# Substitutions in an antibody Fv modeled against adenylate kinase

The target was adenylate kinase from Bacteroidota.

Target sequence: MKIHILGASCAGSTTLGKTLSTRLNIPYFDTDTYFWEKAVVPYTVKREPKLRNQLLKDELNRLENYIVGGSLVSWGEEWKQMFDLAVFLYLPKEIRMERLVQREIERYGNDIYDDPQRHKLFLEFIDWASKYDDRSFTGRNIGIHESWLEGVNCPVIKIEGDTTVAERLRCVIDVVEPI

Starting heavy (VH) and light (VL) chains, each numbered sequentially: VH: QVQLVQSGAEVKKPGSSVKVSCKASGYKFTIYLIHWVRQAPGQGLEWIGYIDLFDGETEYNQKFKDKATITADESTNTAYMELSSLRSEDTAVYYCARGGRSFQYWGQGTLVTVSS VL: DIQMTQSPSTLSASVGDRVTITCSASSSITIYHWYQQKPGKAPKLLIYTNSLLFSGVPARFSGSGSGTEFTLTISSLQPDDFATYYCHQSKNDISTFGQGTKVEVK

Computed backbone of the complex, before any changes:
Amino acid sequence: MKIHILGASCAGSTTLGKTLSTRLNIPYFDTDTYFWEKAVVPYTVKREPKLRNQLLKDELNRLENYIVGGSLVSWGEEWKQMFDLAVFLYLPKEIRMERLVQREIERYGNDIYDDPQRHKLFLEFIDWASKYDDRSFTGRNIGIHESWLEGVNCPVIKIEGDTTVAERLRCVIDVVEPI
Amino acid sequence: QVQLVQSGAEVKKPGSSVKVSCKASGYKFTIYLIHWVRQAPGQGLEWIGYIDLFDGETEYNQKFKDKATITADESTNTAYMELSSLRSEDTAVYYCARGGRSFQYWGQGTLVTVSS
Amino acid sequence: DIQMTQSPSTLSASVGDRVTITCSASSSITIYHWYQQKPGKAPKLLIYTNSLLFSGVPARFSGSGSGTEFTLTISSLQPDDFATYYCHQSKNDISTFGQGTKVEVK
């Protein structure tokens, strides 16, 4: 079973992916691990696209089962055929932005407001994430994800609304046929 | 193939209890939930509750919270539902079902008849 | 709890008819399922997660709708389809069923 989980930032794909990994005993891979180089300040140095594709494919080609969390839209069309199931998570904007702020507080505390560098990064991230629902936005947006999903060669389940991790997991296990 | 096999029909007196079993086979027991559903004669389906076999977490329909107790034994791949303080209105067919959010595979049902 | 109300309660139909059964939810839901039950037998899953056909279910069955209104459609009724049909939702891990719709011979 080969599962791809995607959605907007803070839609919960990482949490669902890790929970499914534990439940099904299937390894989980986060696209962010391969998209970014290791750096003193995380998430600042992008890995070269050819290299990130090679690193992730090297991991996946050894496996009969895997879960990949995160967007693969800009990674190449060959990724559309790598999965047996795609899971699309959509949270309404207001709920998603609330969760994003809560996650930033958990990671950085009051520094998201009080530290000038962290505050600047927080504002930039909020602005970028808020545009997901705008199909004319040049970055990651729902229209780009919808177009990607139309081209995949596997079933797609769309989980909308303010759903818990348990609810989402239970939708996915309805579709999977584990050994 | 997935199978859920339930214990046989029971005839009980008011005030007693009954424990219905549901033995699962053909899949990894701990991946899915076991739900319990009842159907009184001539009536529709009522969800009673579930057990999540991965961690033992249970949830109940508020109507059955003080009536039903759902348990499982992983070593025998068997879920149980105990009904307490039986009354005539508890007369029904009781089903177990395996699933996540939908109920994909069902047991054959266990008729529990409560009469004096 | 979210109440699920089916319409009609009973439907008389002939082989070949298009049959539509409606389910109305007391508040907005995004994921729902449909079951078929014949007398003396356990229910069988037909459609799960809105529109996915369960294994072995013929293509004449389809589900549609959003928000609070959902339909099960049988495009051309067959003799095997005379049964009772239930809708089901499980928002917040609390399941509720509609009261059922009996499809019977006209």
């Amino acid at each position: 079973m080969k599962i791809h989980i995607l959605g907007a930032s803070c839609a919960g794909s990482t949490t669902l992916g890790k929970t499914l990994s534990t439940r099904l005993n299937i390894p989980y891979f986060d696209t962010d691990t391969y998209f970014w180089e290791k750096a003193v300040v995380p998430y600042t140095v992008k890995r070269e696209p050819k290299l990130r594709n090679q690193l992730l494919k090297d991991e996946l080609n050894r496996l009969e089962n895997y879960i990949v969390g995160g967007s693969l839209v800009s990674w190449g069309e060959e990724w559309k055929q790598m999965f047996d199931l795609a899971v699309f998570l959509y949270l309404p904007k207001e709920i998603r932005m609330e969760r994003l702020v809560q996650r930033e507080i958990e990671r950085y505390g009051n520094d998201i407001y009080d530290d000038p560098q962290r505050h600047k990064l927080f504002l930039e991230f909020i602005d970028w994430a808020s545009k997901y629902d705008d199909r004319s936005f040049t970055g990651r947006n729902i229209g780009i994800h919808e177009s990607w999903l139309e081209g995949v060669n596997c079933p797609v389940i769309k989980i909308e609304g303010d759903t818990t991790v348990a609810e989402r997991l239970r939708c996915v296990i309805d579709v999977v046929e584990p050994i | 193939q997935v199978q859920l096999v339930q214990s046989g029909a029971e005839v009980k007196k008011p005030g007693s209890s009954v424990k219905v079993s549901c033995k699962a086979s053909g899949y990894k027991f701990t991946i899915y939930l076991i739900h319990w559903v009842r159907q009184a004669p001539g009536q529709g389906l009522e969800w009673i509750g579930y057990i999540d076999l991965f961690d033992g977490e249970t949830e109940y329909n508020q109507k059955f919270k003080d009536k039903a107790t759902i348990t499982a034994d992983e070593s025998t791949n068997t879920a149980y539902m105990e009904l307490s303080s039986l009354r005539s209105e508890d007369t029904a067919v009781y089903y177990c079902a395996r699933g996540g959010r939908s109920f994909q595979y069902w047991g054959q049902g266990t008729l529990v008849t409560v009469s004096s | 709890d979210i109440q699920m109300t089916q319409s009609p309660s009973t439907l008389s139909a002939s082989v070949g008819d298009r049959v539509t059964i409606t389910c109305s939810a007391s508040s907005s839901i995004t994921i729902y399922h449909w079951y078929q039950q014949k007398p003396g037998k356990a229910p069988k899953l037909l459609i799960y997660t809105n529109s996915l056909l369960f294994s072995g279910v013929p293509a004449r069955f389809s589900g549609s709708g959003s928000g609070t209104e959902f339909t099960l459609t049988i495009s051309s009724l067959q003799p095997d389809d005379f049964a009772t049909y239930y809708c089901h939702q499980s928002k917040n891990d609390i399941s509720t069923f509609g009261q059922g719709t009996k499809v019977e011979v006209k």

All structures and binding effects described here were predicted by computation rather than measured.

Step 1. The substitutions were heavy G100Y + heavy R101K + light K91Y. Heavy G100 had hydrogen-bonded through its backbone to target D174. Heavy R101 had lain against target E167, R170 and C171, forming a salt bridge with E167 and backbone hydrogen bonds to R170 and D174, while light K91 had grazed E167. Modeling suggested that, upon these substitutions, the binder lost much of its affinity. No reliable complex emerged, and the parent sequence was kept. Tyrosine may have crowded the space around glycine, although no substitution could be blamed individually.

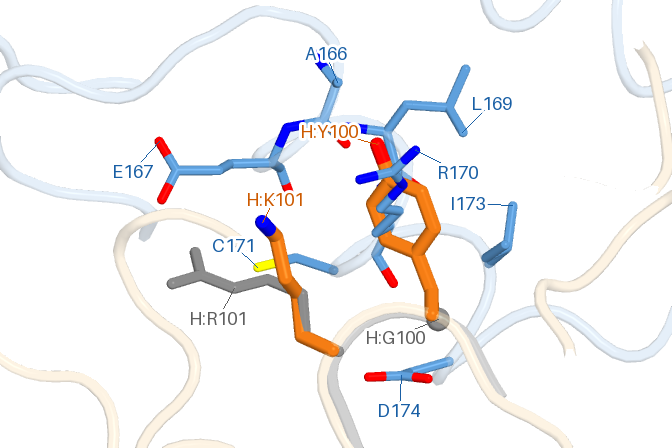
Heavy R101K and G100Y overlaid on the parent pose near target E167, R170 and D174, with old side chains gray, new ones orange and target residues blue. These views use one predicted model apiece and draw its polar contacts as dashes; the discussion ignores those that don't recur across predictions.

Step 2. Heavy D52W + heavy G100Y + light N92Y altered the same glycine and other polar contacts. Heavy D52 had formed salt bridges with target R23 and R170, and the backbone of light N92 had hydrogen-bonded to target E167. After these substitutions, the binder was predicted to show a large loss in affinity. It had no dependable pose and was discarded. Lost charge pairing and added aromatic bulk were both plausible causes.

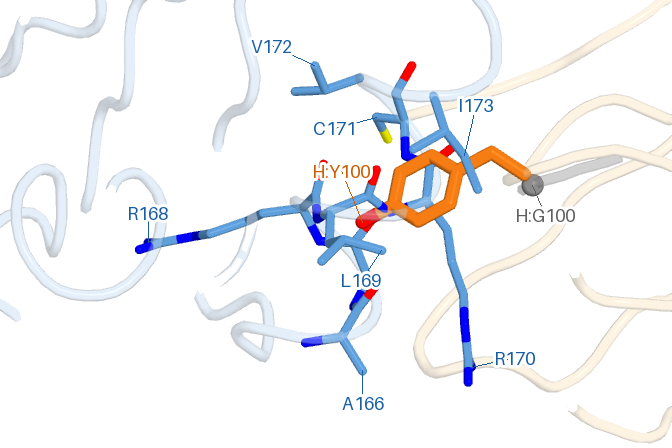
Heavy G100Y overlaid on the parent pose near target R170, C171 and I173.

Step 3. Heavy F54A removed a ring that had rested against target T22 and R23. Following this substitution, the binder was expected to bind far less tightly. Its placement became uncertain, and phenylalanine was retained. The ring probably covered nonpolar parts of these helical residues that alanine was too short to reach.

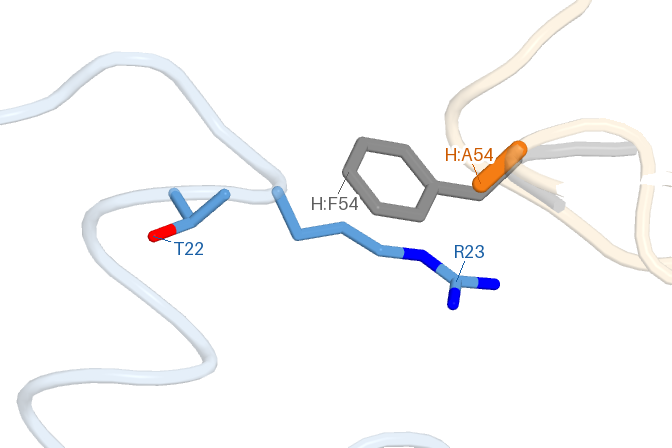
Heavy F54A overlaid on the parent pose beside target T22 and R23.

Step 4. Light L52I changed a CDR-L2 residue that had only brushed target I157 and V175. Modeling suggested that, upon this substitution, the binder gained affinity, and the variant became the parent sequence. Isoleucine still brushed I157, while heavy Y50 stopped packing against target R170. These contacts did not explain the gain.

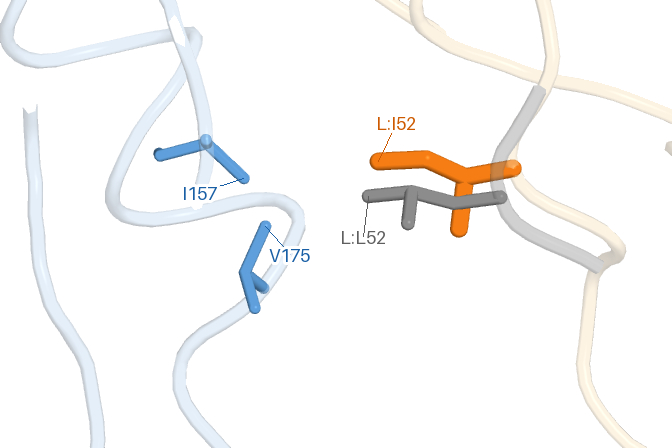
Light L52I near target I157 and V175.

Step 5. In heavy F103P + heavy Q104N + light F54R, neither phenylalanine had touched the target consistently, whereas heavy Q104 had lain against target D174 and hydrogen-bonded to its backbone. After these substitutions, the binder was predicted to show a gain in affinity, and all were carried forward. Heavy N104 only grazed D174, and the other new residues made no lasting contact. Elsewhere, heavy Y32 and Y50 packed against target P178 and R170, respectively, while heavy F54 lost its packing with target T22 and light Y48 with D174. Proline may have stiffened CDR-H3, but its contribution was not isolated.

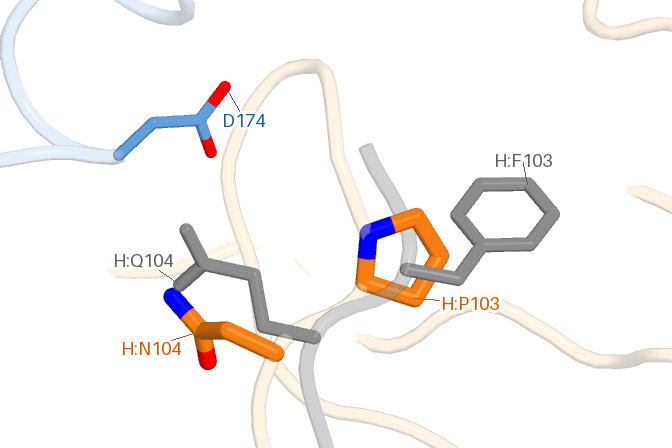
Heavy Q104N and F103P near target D174.

Step 6. Heavy G100E + heavy R101S + heavy S102N rewrote a stretch of CDR-H3 whose backbone had hydrogen-bonded to target D174 at each position. Heavy R101 had also engaged target R170 and C171, and heavy S102 had bonded to D174 through its side chain. Following these substitutions, the binder was expected to bind much less tightly. No convincing pose was found, and the parent sequence stood. Glutamate may have been repelled by D174, or asparagine may have failed to replace serine's short hydroxyl bond.

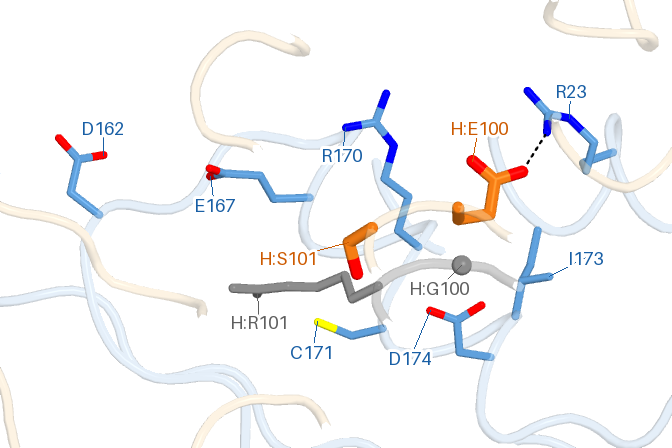
Heavy R101S and G100E near target R170, C171 and D174.

Step 7. Heavy D52K reversed the charge of the residue that had bridged target R23 and R170. Modeling suggested that, upon this substitution, the binder lost affinity sharply. The variant had no reliable pose and was dropped. Lysine probably turned attraction to the arginines into repulsion, and the tryptophan of step 2 had likewise lacked a negative charge.

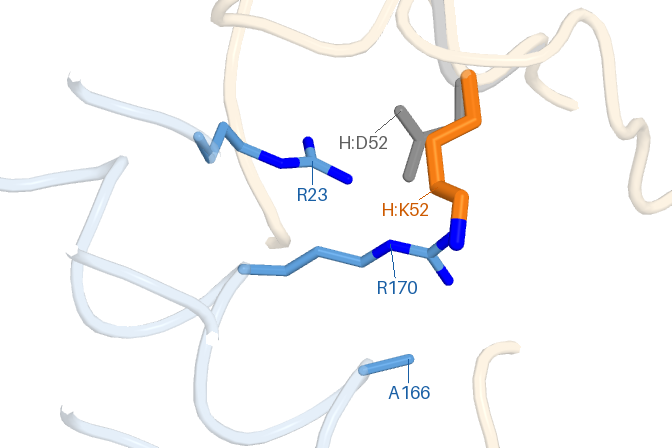
Heavy D52K overlaid on the parent pose near target R23 and R170.

Step 8. Heavy R101I replaced an arginine that packed against target R170 and C171 and made backbone hydrogen bonds to R170 and D174, but by then had no steady salt bridge with target E167. After this substitution, the binder was predicted to show a gain in affinity, and it became the parent sequence. Isoleucine preserved the contacts and also packed against E167. Heavy Y27 reached target P178, heavy I31 packed against target I173, and heavy Y32 hydrogen-bonded to the I173 backbone. Contacts were lost between heavy Y50 and R170, heavy R98 and target E177, and light T30 and target E160. Removing a long, positive side chain beside R170 may have let the loop settle more favorably.

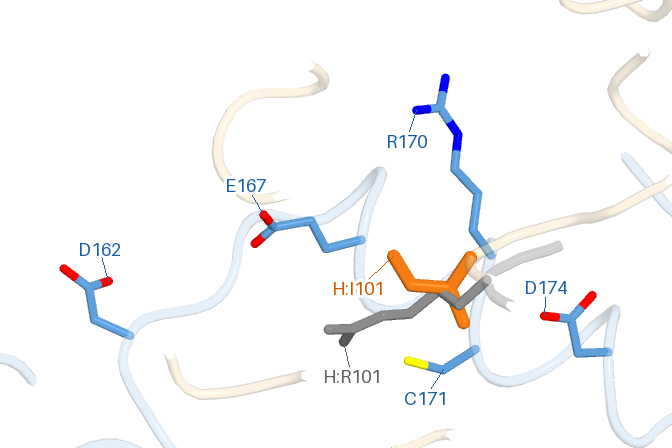
Heavy R101I beside target E167, R170, C171 and D174.

Step 9. Heavy G100Q, on its own, added a side chain where the glycine backbone had bonded to target D174. Following this substitution, the binder was expected to bind far less tightly. It could not be placed with confidence, so glycine stayed. Because glutamine is uncharged, the result pointed to a lack of room or a backbone shape that required glycine. Either could also have contributed in steps 1, 2 and 6.

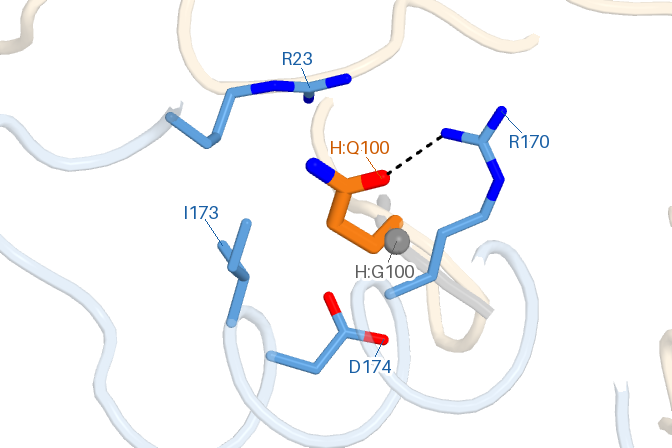
Heavy G100Q near target R170, I173 and D174.

Step 10. The substitutions were heavy G100D + heavy I101R + light I31F. Heavy G100 and I101 had held the backbone bonds to target D174, with I101 also engaging target E167, R170 and C171. Light I31 had nestled against target T163 and C171. Modeling suggested that, upon these substitutions, the binder lost much of its affinity. No dependable complex formed, and none was kept. Losing glycine and reversing step 8 could have accounted for this, leaving the effect of phenylalanine unknown.

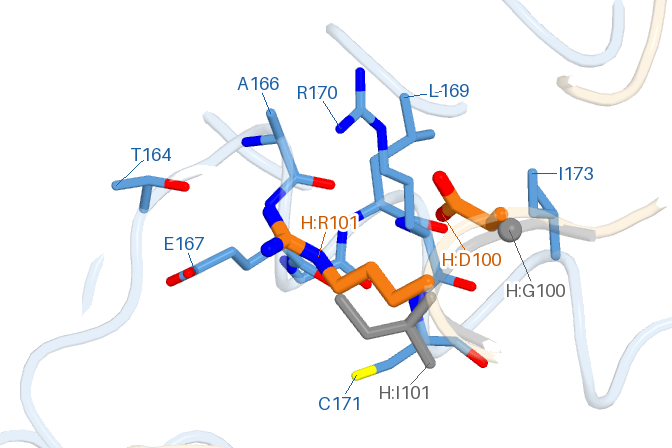
Heavy I101R and G100D overlaid on the parent pose near target E167, R170 and C171.

Step 11. Heavy E57D shortened a CDR-H2 side chain that had made no consistent target contact. After this substitution, the binder was predicted to show roughly the same affinity, and the parent sequence was retained. Aspartate also stayed clear of the target, although heavy Y27 lost its packing against target P178. Preserving the charge at a peripheral position probably disturbed little.

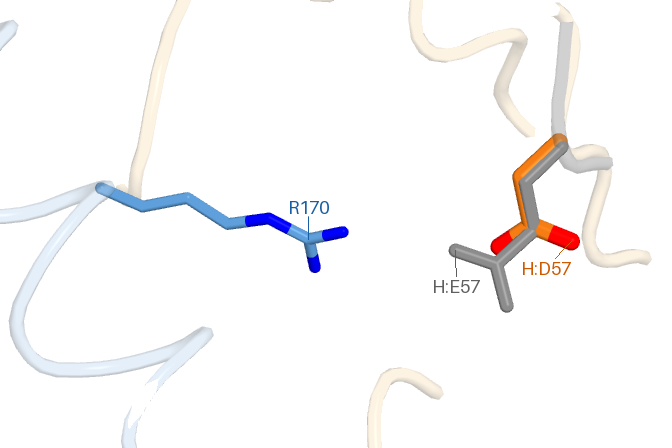
Heavy E57D near target R170.

Step 12. Heavy N104Y + light T49W + light S90R enlarged several small residues. In the current parent, heavy N104 had hydrogen-bonded to target D174, while light T49 and S90 had grazed target C171 and E167, respectively. Following these substitutions, the binder was expected to bind much less tightly. It lacked a credible pose and was set aside. Crowding or loss of the asparagine bond may have been responsible, but the effects could not be separated.

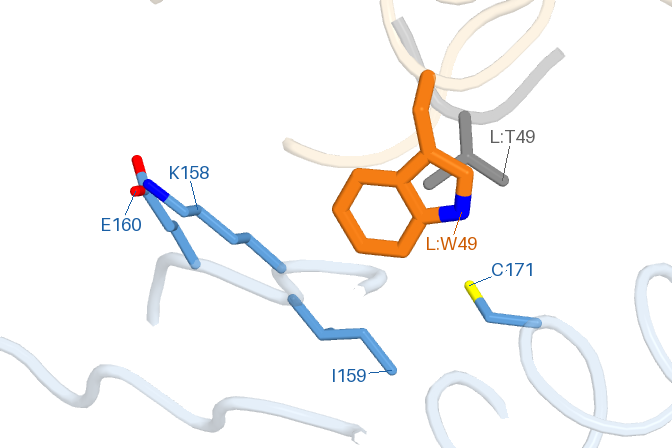
Light T49W overlaid on the parent pose near target I159, E160 and C171.

Step 13. In heavy F54E + heavy G100K + light T30H, the phenylalanine had covered target T22 and R23, the glycine had bonded to target D174, and the threonine had skimmed target E160, G161 and T163. Modeling suggested that, upon these substitutions, the binder lost affinity markedly. Its pose was unresolved, and the parent sequence stood. Although the new charges might have paired with R23 and D174, they probably could not replace the ring and the glycine, each of which had appeared important alone. Histidine's effect remained unknown.

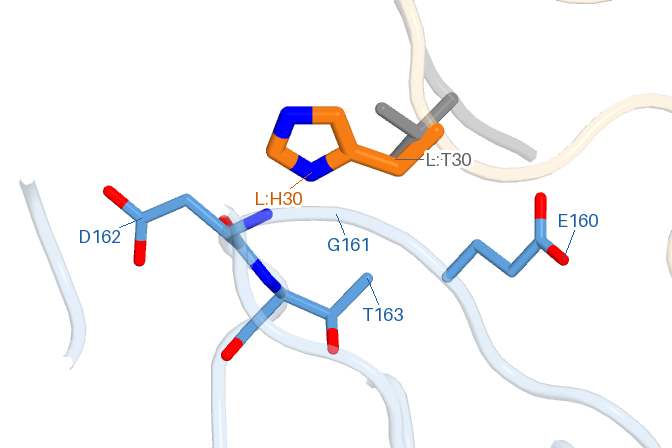
Light T30H beside target E160, G161 and T163.

Step 14. Heavy I101S placed a small polar residue where isoleucine had packed against target E167, R170 and C171 and made backbone bonds to R170 and D174. After this substitution, the binder was predicted to show about the same affinity, and isoleucine was retained. Serine kept these contacts except the packing with E167. The gain in step 8 therefore probably owed more to removing arginine than to adding hydrophobic surface, and serine was an unlikely cause of the loss in step 6.

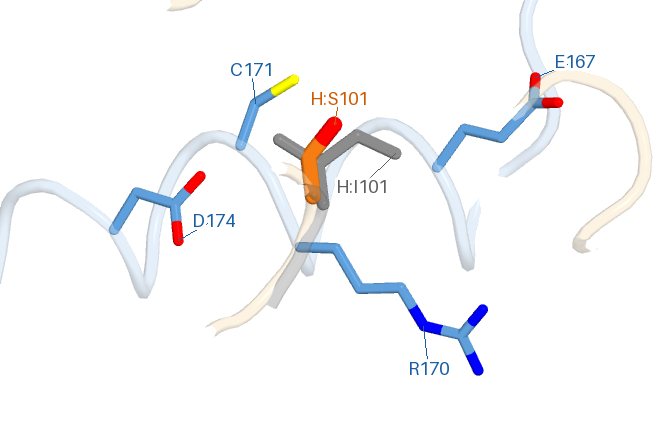
Heavy I101S beside target E167, R170, C171 and D174.

The best design came from step 8 and carried heavy R101I + heavy F103P + heavy Q104N + light L52I + light F54R. It had a confidently modeled interface and was predicted to bind far more tightly than the starting Fv.

Final sequences: VH: QVQLVQSGAEVKKPGSSVKVSCKASGYKFTIYLIHWVRQAPGQGLEWIGYIDLFDGETEYNQKFKDKATITADESTNTAYMELSSLRSEDTAVYYCARGGISPNYWGQGTLVTVSS VL: DIQMTQSPSTLSASVGDRVTITCSASSSITIYHWYQQKPGKAPKLLIYTNSILRSGVPARFSGSGSGTEFTLTISSLQPDDFATYYCHQSKNDISTFGQGTKVEVK

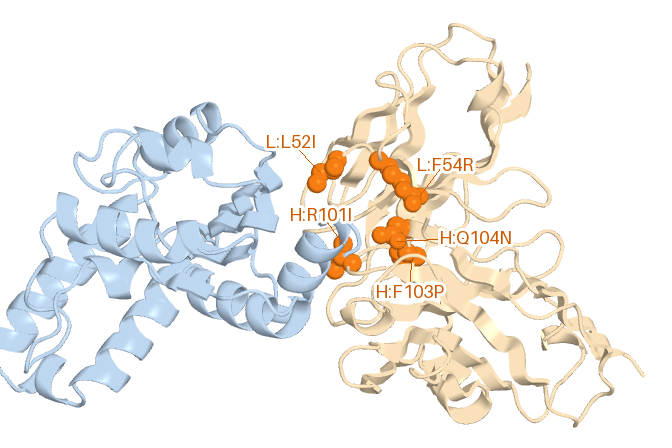
The final complex, with the target pale blue, the binder pale orange and side chains that differ from the start as orange spheres.

For this target, the predictions favored a CDR-H3 whose backbone hydrogen-bonded to target R170 and D174, with glycine at heavy 100 and an uncharged isoleucine or serine at heavy 101. The small polar side chains of heavy S102 and N104 also bonded to D174, though neither was tested alone. Target R23 and R170 called for negative charge, supplied by heavy D52 and, at R170, by light D93, while target T22 and R23 favored a broad nonpolar cover such as heavy F54. Heavy Y27, I31 and Y32 and light I31 and Y48 provided the surrounding packing. The predictions argued against replacing heavy G100, putting positive charge at heavy 52, removing the ring of heavy F54, or introducing several bulky residues at once.